The target is a response regulator from Oligoflexus.

Target sequence: MNILICEDDEDLASMLAEKFLDYFDDSVCTLVANGDLAAKELDATAYDFINLDMNVPGMKGHQIIRHVRDGQGPNRRTPIILLSAEVDDSTEEFANQAVVKIHKPVHMEKLLEIAAVMTNTFPKAME

Starting antibody Fv, numbered sequentially along each chain: VH: EVQLVESGGGLVKPGGSLKLSCAASGFTFSSYYMSWVRQTPEKRLEWVAMINQGGSKTYYPDSVKGRFTISRDNAKNTLYLQMSSLRSEDTAMYYCARYRGFEALDYWGQGTLVTVSA VL: DIQMTQSPASQSASLGESVTITCLASQTIENILAWYQQKPGKSPQLLIYAASNLADGVPSRFSGSGSGTKFSFKISSLQAEDFVSYYCQQYLGRSFTFGGGTKLEIK

Structure prediction before any mutation:
Amino acid sequence: MNILICEDDEDLASMLAEKFLDYFDDSVCTLVANGDLAAKELDATAYDFINLDMNVPGMKGHQIIRHVRDGQGPNRRTPIILLSAEVDDSTEEFANQAVVKIHKPVHMEKLLEIAAVMTNTFPKAME
Amino acid sequence: EVQLVESGGGLVKPGGSLKLSCAASGFTFSSYYMSWVRQTPEKRLEWVAMINQGGSKTYYPDSVKGRFTISRDNAKNTLYLQMSSLRSEDTAMYYCARYRGFEALDYWGQGTLVTVSA
Amino acid sequence: DIQMTQSPASQSASLGESVTITCLASQTIENILAWYQQKPGKSPQLLIYAASNLADGVPSRFSGSGSGTKFSFKISSLQAEDFVSYYCQQYLGRSFTFGGGTKLEIK
Repeated sequence: MNILICEDDEDLASMLAEKFLDYFDDSVCTLVANGDLAAKELDATAYDFINLDMNVPGMKGHQIIRHVRDGQGPNRRTPIILLSAEVDDSTEEFANQAVVKIHKPVHMEKLLEIAAVMTNTFPKAME
Repeated sequence: EVQLVESGGGLVKPGGSLKLSCAASGFTFSSYYMSWVRQTPEKRLEWVAMINQGGSKTYYPDSVKGRFTISRDNAKNTLYLQMSSLRSEDTAMYYCARYRGFEALDYWGQGTLVTVSA
Repeated sequence: DIQMTQSPASQSASLGESVTITCLASQTIENILAWYQQKPGKSPQLLIYAASNLADGVPSRFSGSGSGTKFSFKISSLQAEDFVSYYCQQYLGRSFTFGGGTKLEIK
């Protein structure tokens, strides 16, 4: 399972990578801390799953999503979790785009269960 | 074009055993998690089992854990449910379903009826 | 286990009307909720996944909304074939659970 993590908080990025690698067998995480780098990476390489933070340097999370969904790249349908600090119940912006918006602070077990569902696997307990 | 056809249902006494089969066609069977879901006479839907693509991991609710075993034969495109220690509350229509993760249970078979009665 | 409370258990309506069915989850399931239709003598058929996404081939008169714990399913401009049963299902928890169902009957 090939996973992209776009997060500029180094502690959160490292924790996400560690938990994803532990939870998903045979997984590989690619970390970027900048939205412009994330967009470039997503244009060049197909991923099985993408974890985006809404607020990163460069292109913001919602702009990255629009970029990959409107483009001709390999990630037009790749499932995305979008982490946001803003309290907003609306999911209409991302309807039919395989995106789940999760409000911070992140509960890691819930995040992993959502990732499992989005990558067509069955949710299991975090170890 | 996706087809799931269940078989093996019937009448059994309490404490008895039964093995259900589900023949799959029209898709790459080995690429999907597969599930069994039952519907009681009261029309309640209850999830009863899940199995991963290779058959190495299985999952059950507490109500059937230890009594039911889900398995698959990818060479024959067939899903199985071995039921044992059957109880009257296991009386239901048993459906085979394809699990698509985010897209939920997207295809269901027609079901096979299991009746547990003295 | 996550309990799903579906209401109403039955609903009467006329052709061309709109109806709304509600599901409440006992804890947040984000948007990981599906809606199924079941015609008499048939198996359930997926209508909506992830709260608001129409499955392929489902008419646009069907819609879903909600996130967290409260979810709504709406049928606009009811057709004769819509007077059947509907079920919600959460599929985030480690044990999938269904709502009790809603039977829609023609007035």

Every structure and binding outcome here is a prediction, with nothing measured.

## Heavy 59 and light 94

After heavy Y59M and light R94I, how well is the antibody predicted to bind? Probably less well. In CDR-L3, I94 keeps contact with target P123 but gives up arginine's salt bridges to target E109 and E113. In CDR-H2, M59 still lies against target F122. The lost charge pairing may matter, but neither substitution is tested alone.

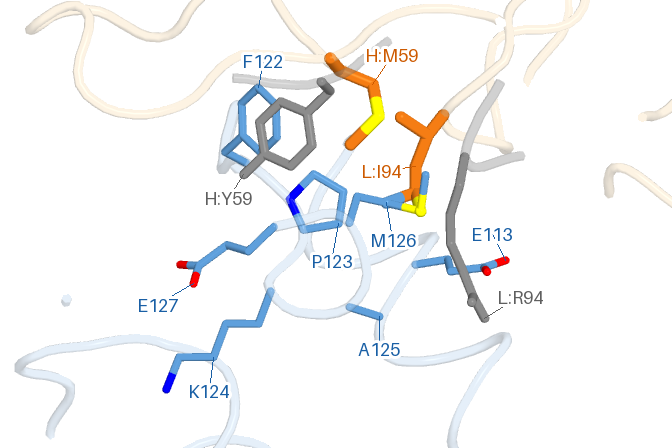
Light R94I and heavy Y59M near target E113, F122 and P123, with old side chains gray, new ones orange and target residues blue. Only one of the repeated predictions is pictured each time, with dashes for its possible hydrogen bonds; the text follows the consensus of the predictions, so the two can differ.

## Heavy 101 and light 31

Is heavy G101F with light N31R worth synthesizing, going by predicted affinity? No, it is expected to bind far worse, and no reliable pose emerges. Heavy G101 in CDR-H3 grazes target V117 and N120, while light N31 in CDR-L1 grazes target V99 and V100. The larger side chains may not fit, though either could be responsible.

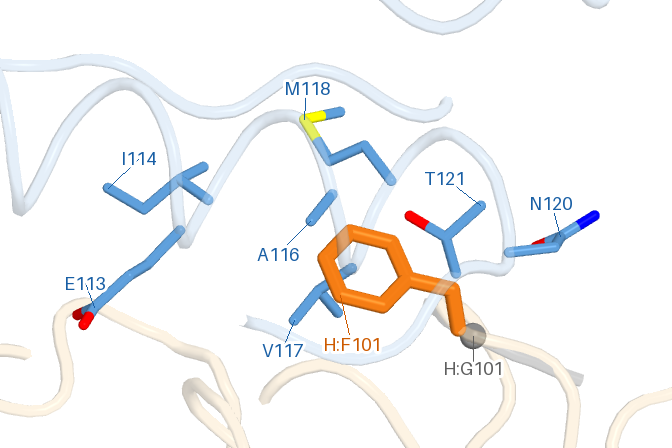
Heavy G101F laid onto the earlier pose, near target V117 and N120.

## Heavy 33

Is heavy Y33I expected to raise or lower affinity? It is expected to raise it greatly, and this design becomes the running best. The CDR-H1 tyrosine touches target T121 and F122; isoleucine touches only F122. Heavy N52 and K57 now also meet that ring, and heavy Q53 hydrogen-bonds to the target N120 backbone. Heavy K57 loses both a salt bridge to target D25 and an unfavorable approach to target K124. The smaller hydrophobic side chain plausibly lets CDR-H2 settle around F122.

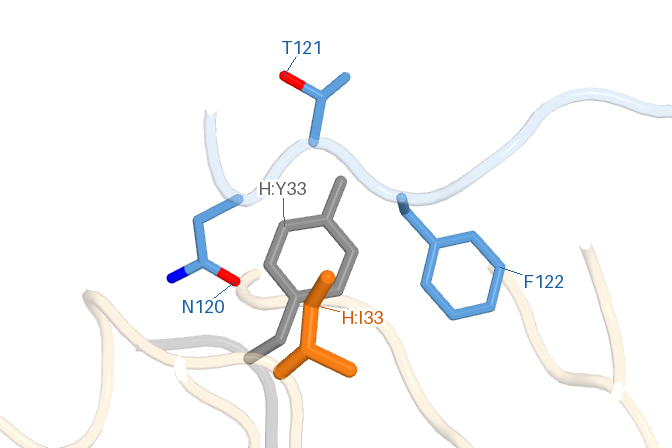
Heavy Y33I beside target N120, T121 and F122.

## Heavy 51 and light 94

How does heavy I51V with light R94F rank against the running best? The running best appears stronger in the prediction. Heavy 51 hardly reaches target F122 either way. Light F94 trades target A125 for A116 and M126, and heavy Y59 loses its hydrogen bond to the target P123 backbone. Both hydrophobic replacements of light R94 accompany a setback, suggesting that arginine suits this spot.

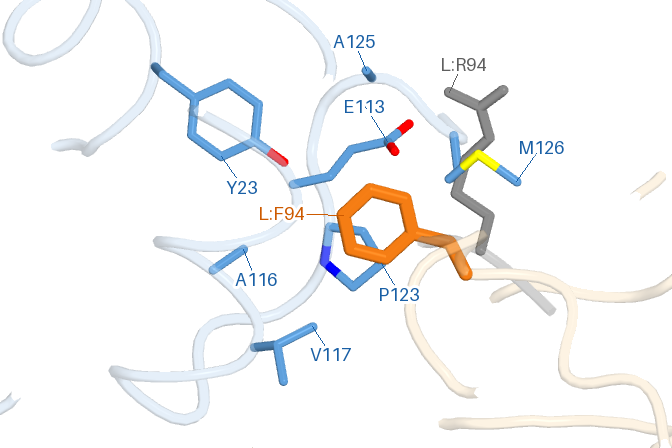
Light R94F among target A116, P123, A125 and M126.

## Light 91

Is light Y91R predicted to make a better binder? No, a far worse one. The CDR-L3 tyrosine rests on target V117, which arginine only brushes. Swapping an aromatic ring for a charge beside this hydrophobic residue probably costs more than new hydrogen bonds elsewhere return.

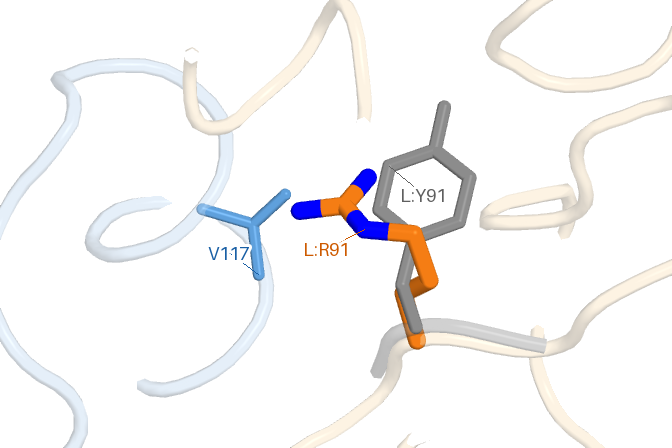
Light Y91R beside target V117.

## Heavy 57 and light 53

Do heavy K57S and light N53K loosen the modelled hold on the target? Yes, the predicted hold is reduced. Heavy S57 still meets target F122, but nearby heavy Y59 loses its hydrogen bonds to the target backbone. In CDR-L2, N53 lies against target N96 and bonds to its backbone, whereas lysine merely skims target Q97. Either loss could contribute.

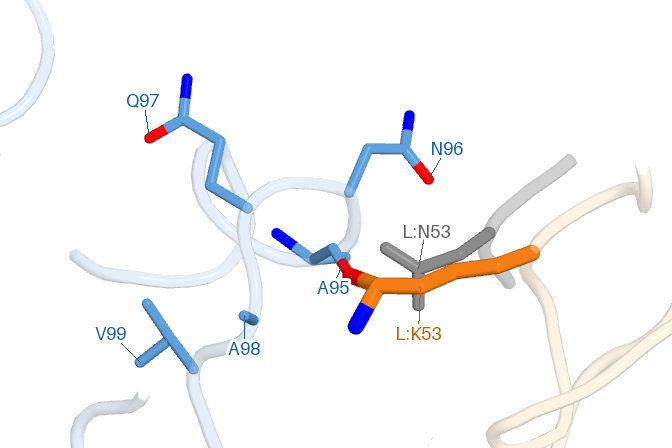
Light N53K near target N96 and Q97.

## Heavy 52 and 102

With heavy N52F and F102Y, how does predicted binding fare? Probably far worse, with no trustworthy pose. Heavy N52 borders target F122, and heavy F102 nestles against target A98, V100 and M118. A new ring may crowd the first site, or a hydroxyl may suit the nonpolar second site poorly.

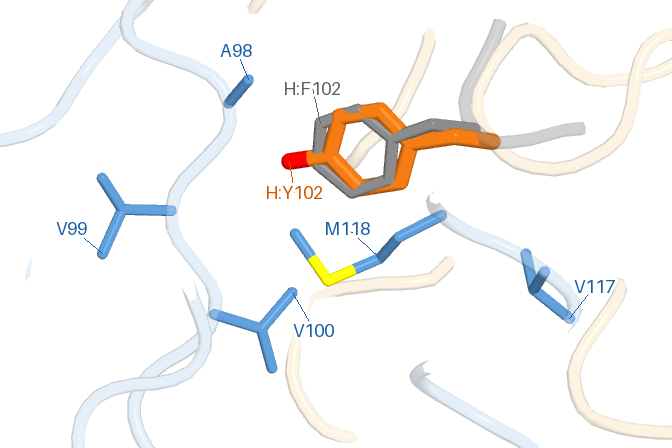
Heavy F102Y near target A98, V100, V117 and M118.

## Heavy 53

Is heavy Q53V worth making if the goal is higher predicted affinity? Probably not, as computed binding is about unchanged. Valine gives up glutamine's hydrogen bond to the target N120 backbone and finds no lasting contact, so that CDR-H2 bond seems dispensable. The running best keeps Q53.

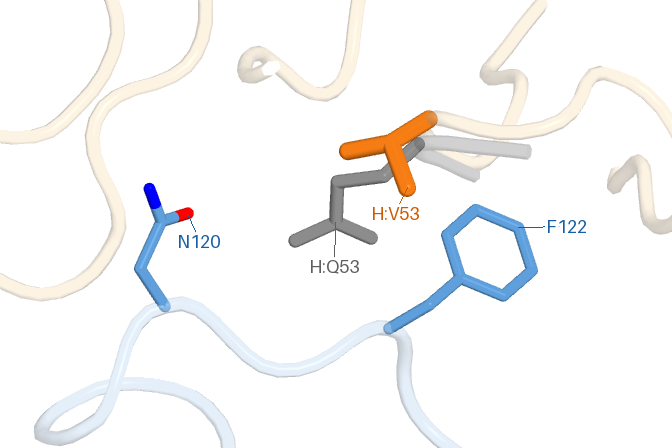
Heavy Q53V near target N120 and F122.

## Light 54

Is light L54I predicted to enhance or reduce affinity? It is expected to do neither. The backbone of L54 in CDR-L2 hydrogen-bonds to target N96, while isoleucine makes only glancing contact. That bond appears to add little, and the running best stands.

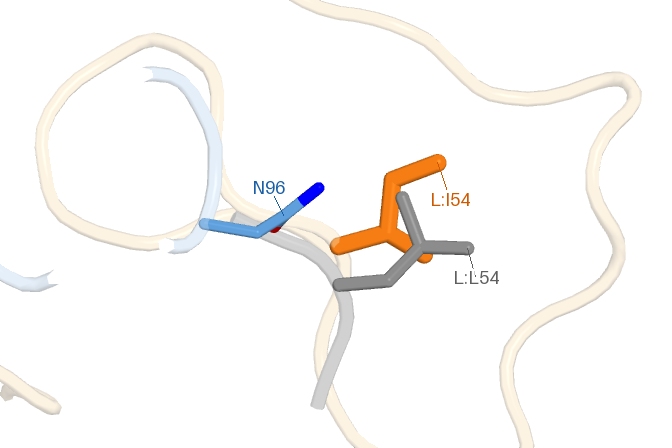
Light L54I beside target N96.

## Heavy 50 and light 93

Which is expected to bind more strongly, the running best or the design with heavy M50E and light G93S? The prediction favors the running best. Heavy E50 still touches target F122, but puts a carboxylate against a nonpolar ring, a likely penalty. Light S93 loses glycine's faint contacts with target E113, V117 and P123, and heavy Y59 loses its bonds to the target backbone. The substitutions' effects cannot be separated.

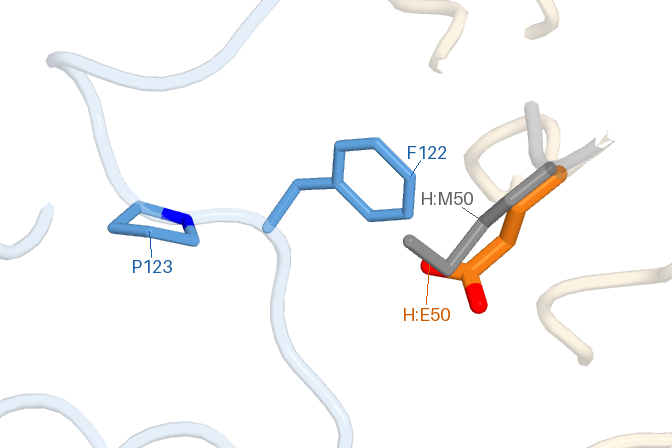
Heavy M50E beside target F122 and P123.

## Light 53 and 54

Do light N53S and L54Y give a better predicted binder? Yes, and both join the running best. Serine preserves asparagine's contact and hydrogen bond with target N96, and Y54 keeps the backbone bond to that residue. Framework residue light Y49 now bonds to it too. Together the substitutions may seat CDR-L2 better against this target loop.

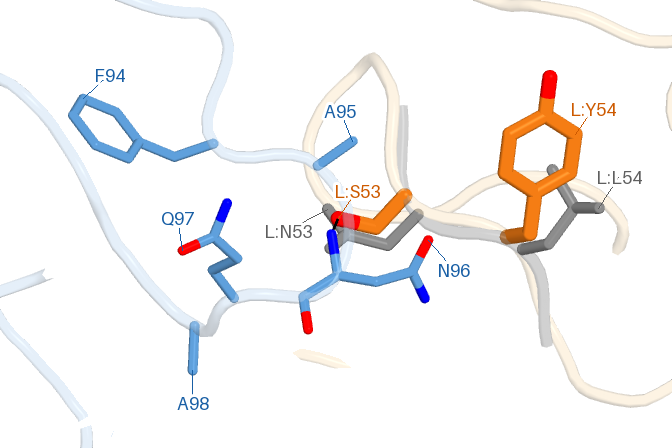
Light N53S and L54Y along target F94 to A98.

## Light 28 and 31

Do light T28V and N31Q weaken the modelled hold? No, it is predicted to become firmer, and both are carried forward. In CDR-L1, V28 keeps its backbone bond to target K110 and now also packs against it. Q31 retains contact with target V100, reaches T91, and hydrogen-bonds to the backbone of target V99 and K101. Glutamine's extra length seems suited to this strand, although valine may share the credit.

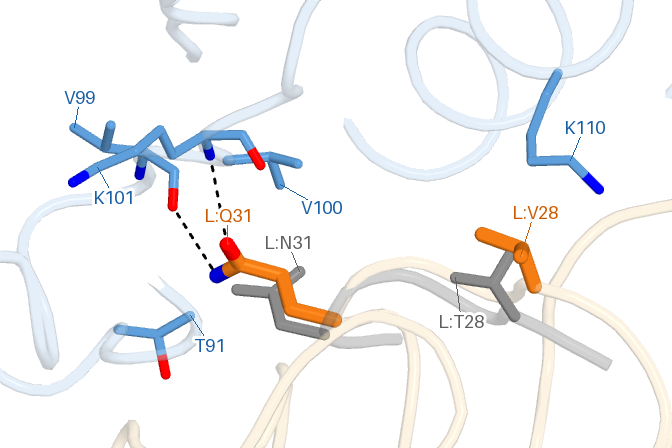
Light N31Q and T28V with target T91, V99, V100, K101 and K110.

## Heavy 51 and 101

After heavy I51F and G101Q, how well is the antibody expected to bind? Probably less well. Heavy F51 finds no stable contact. Heavy Q101 touches target V117 and N120, exchanging glycine's bond to N120 for one to the target T121 backbone, while heavy Q53 and Y59 lose hydrogen bonds. As with G101F, added bulk may disturb the fit, but a second substitution again clouds the cause.

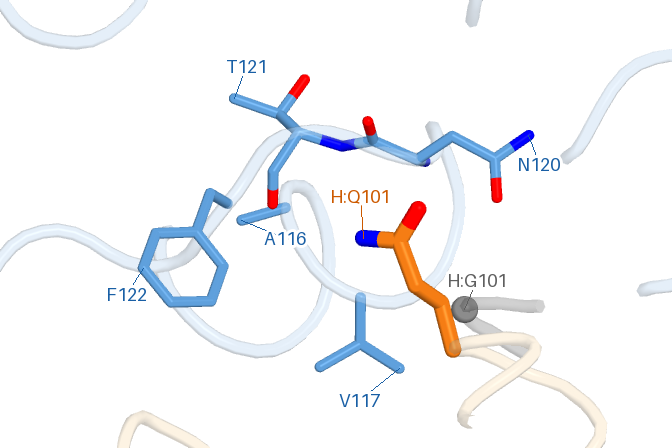
Heavy G101Q near target V117, N120 and T121.

## Light 53 and 91

Does computed affinity make light S53K with Y91W worth synthesizing? No, it is predicted to bind far worse. Light W91 still rests on target V117. Light K53 bonds to the backbone of target F94 and Q97 instead of N96, while light Q31 and Y49 lose bonds to target V99 and N96. Long lysine or bulky tryptophan may shift the light chain, though the contacts do not show which.

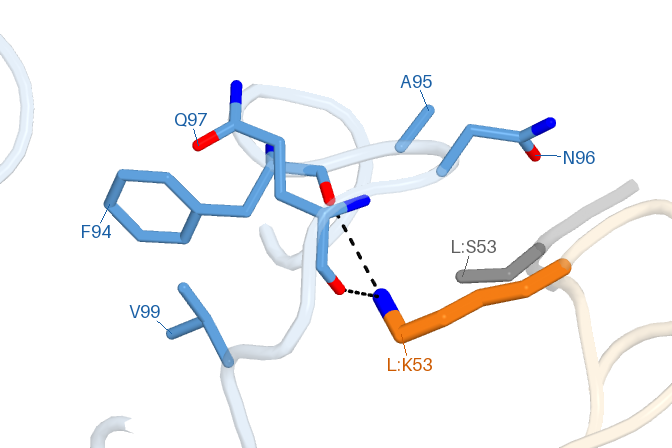
Light S53K near target F94, N96 and Q97.

## What the target wants

The best design carries heavy Y33I and light T28V, N31Q, N53S and L54Y. It is predicted to bind far better than the start, with a confidently modelled interface.

Final sequence: VH: EVQLVESGGGLVKPGGSLKLSCAASGFTFSSYIMSWVRQTPEKRLEWVAMINQGGSKTYYPDSVKGRFTISRDNAKNTLYLQMSSLRSEDTAMYYCARYRGFEALDYWGQGTLVTVSA VL: DIQMTQSPASQSASLGESVTITCLASQVIEQILAWYQQKPGKSPQLLIYAASSYADGVPSRFSGSGSGTKFSFKISSLQAEDFVSYYCQQYLGRSFTFGGGTKLEIK

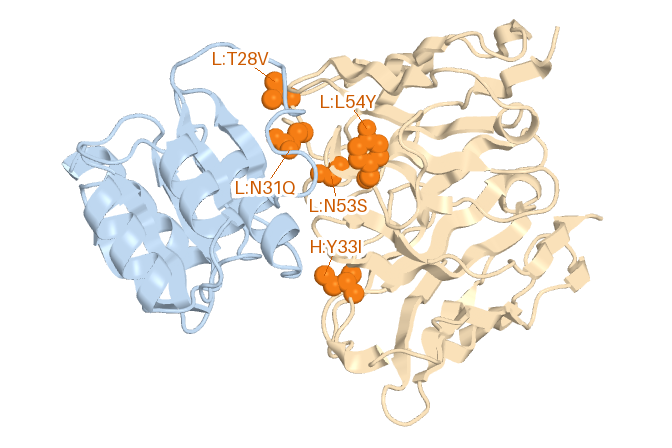
The final complex, target pale blue and binder pale orange, with changed side chains as orange spheres.

The predictions favor surrounding target F122 with heavy I33, M50, N52, K57 and Y59, with isoleucine in place of tyrosine at heavy 33 the clearest single gain. They favor heavy F102 on target A98, V100 and M118, and light Y91, I32 and L92 covering target I114 and V117. Polar partners complete the interface: light Q31 for the backbone of the target V99 to K101 strand, small light S53 and Y49 for target N96, and light R94 for target E113. Light V28 and Y54 belong to the favored pairs, while heavy 53 appears tolerant.

The predictions most clearly disfavor arginine at light 91. From paired substitutions, they also caution against bulk at heavy 52 or 101, tyrosine at heavy 102, an acid at heavy 50, lysine at light 53, tryptophan at light 91 and hydrophobic replacements for light R94.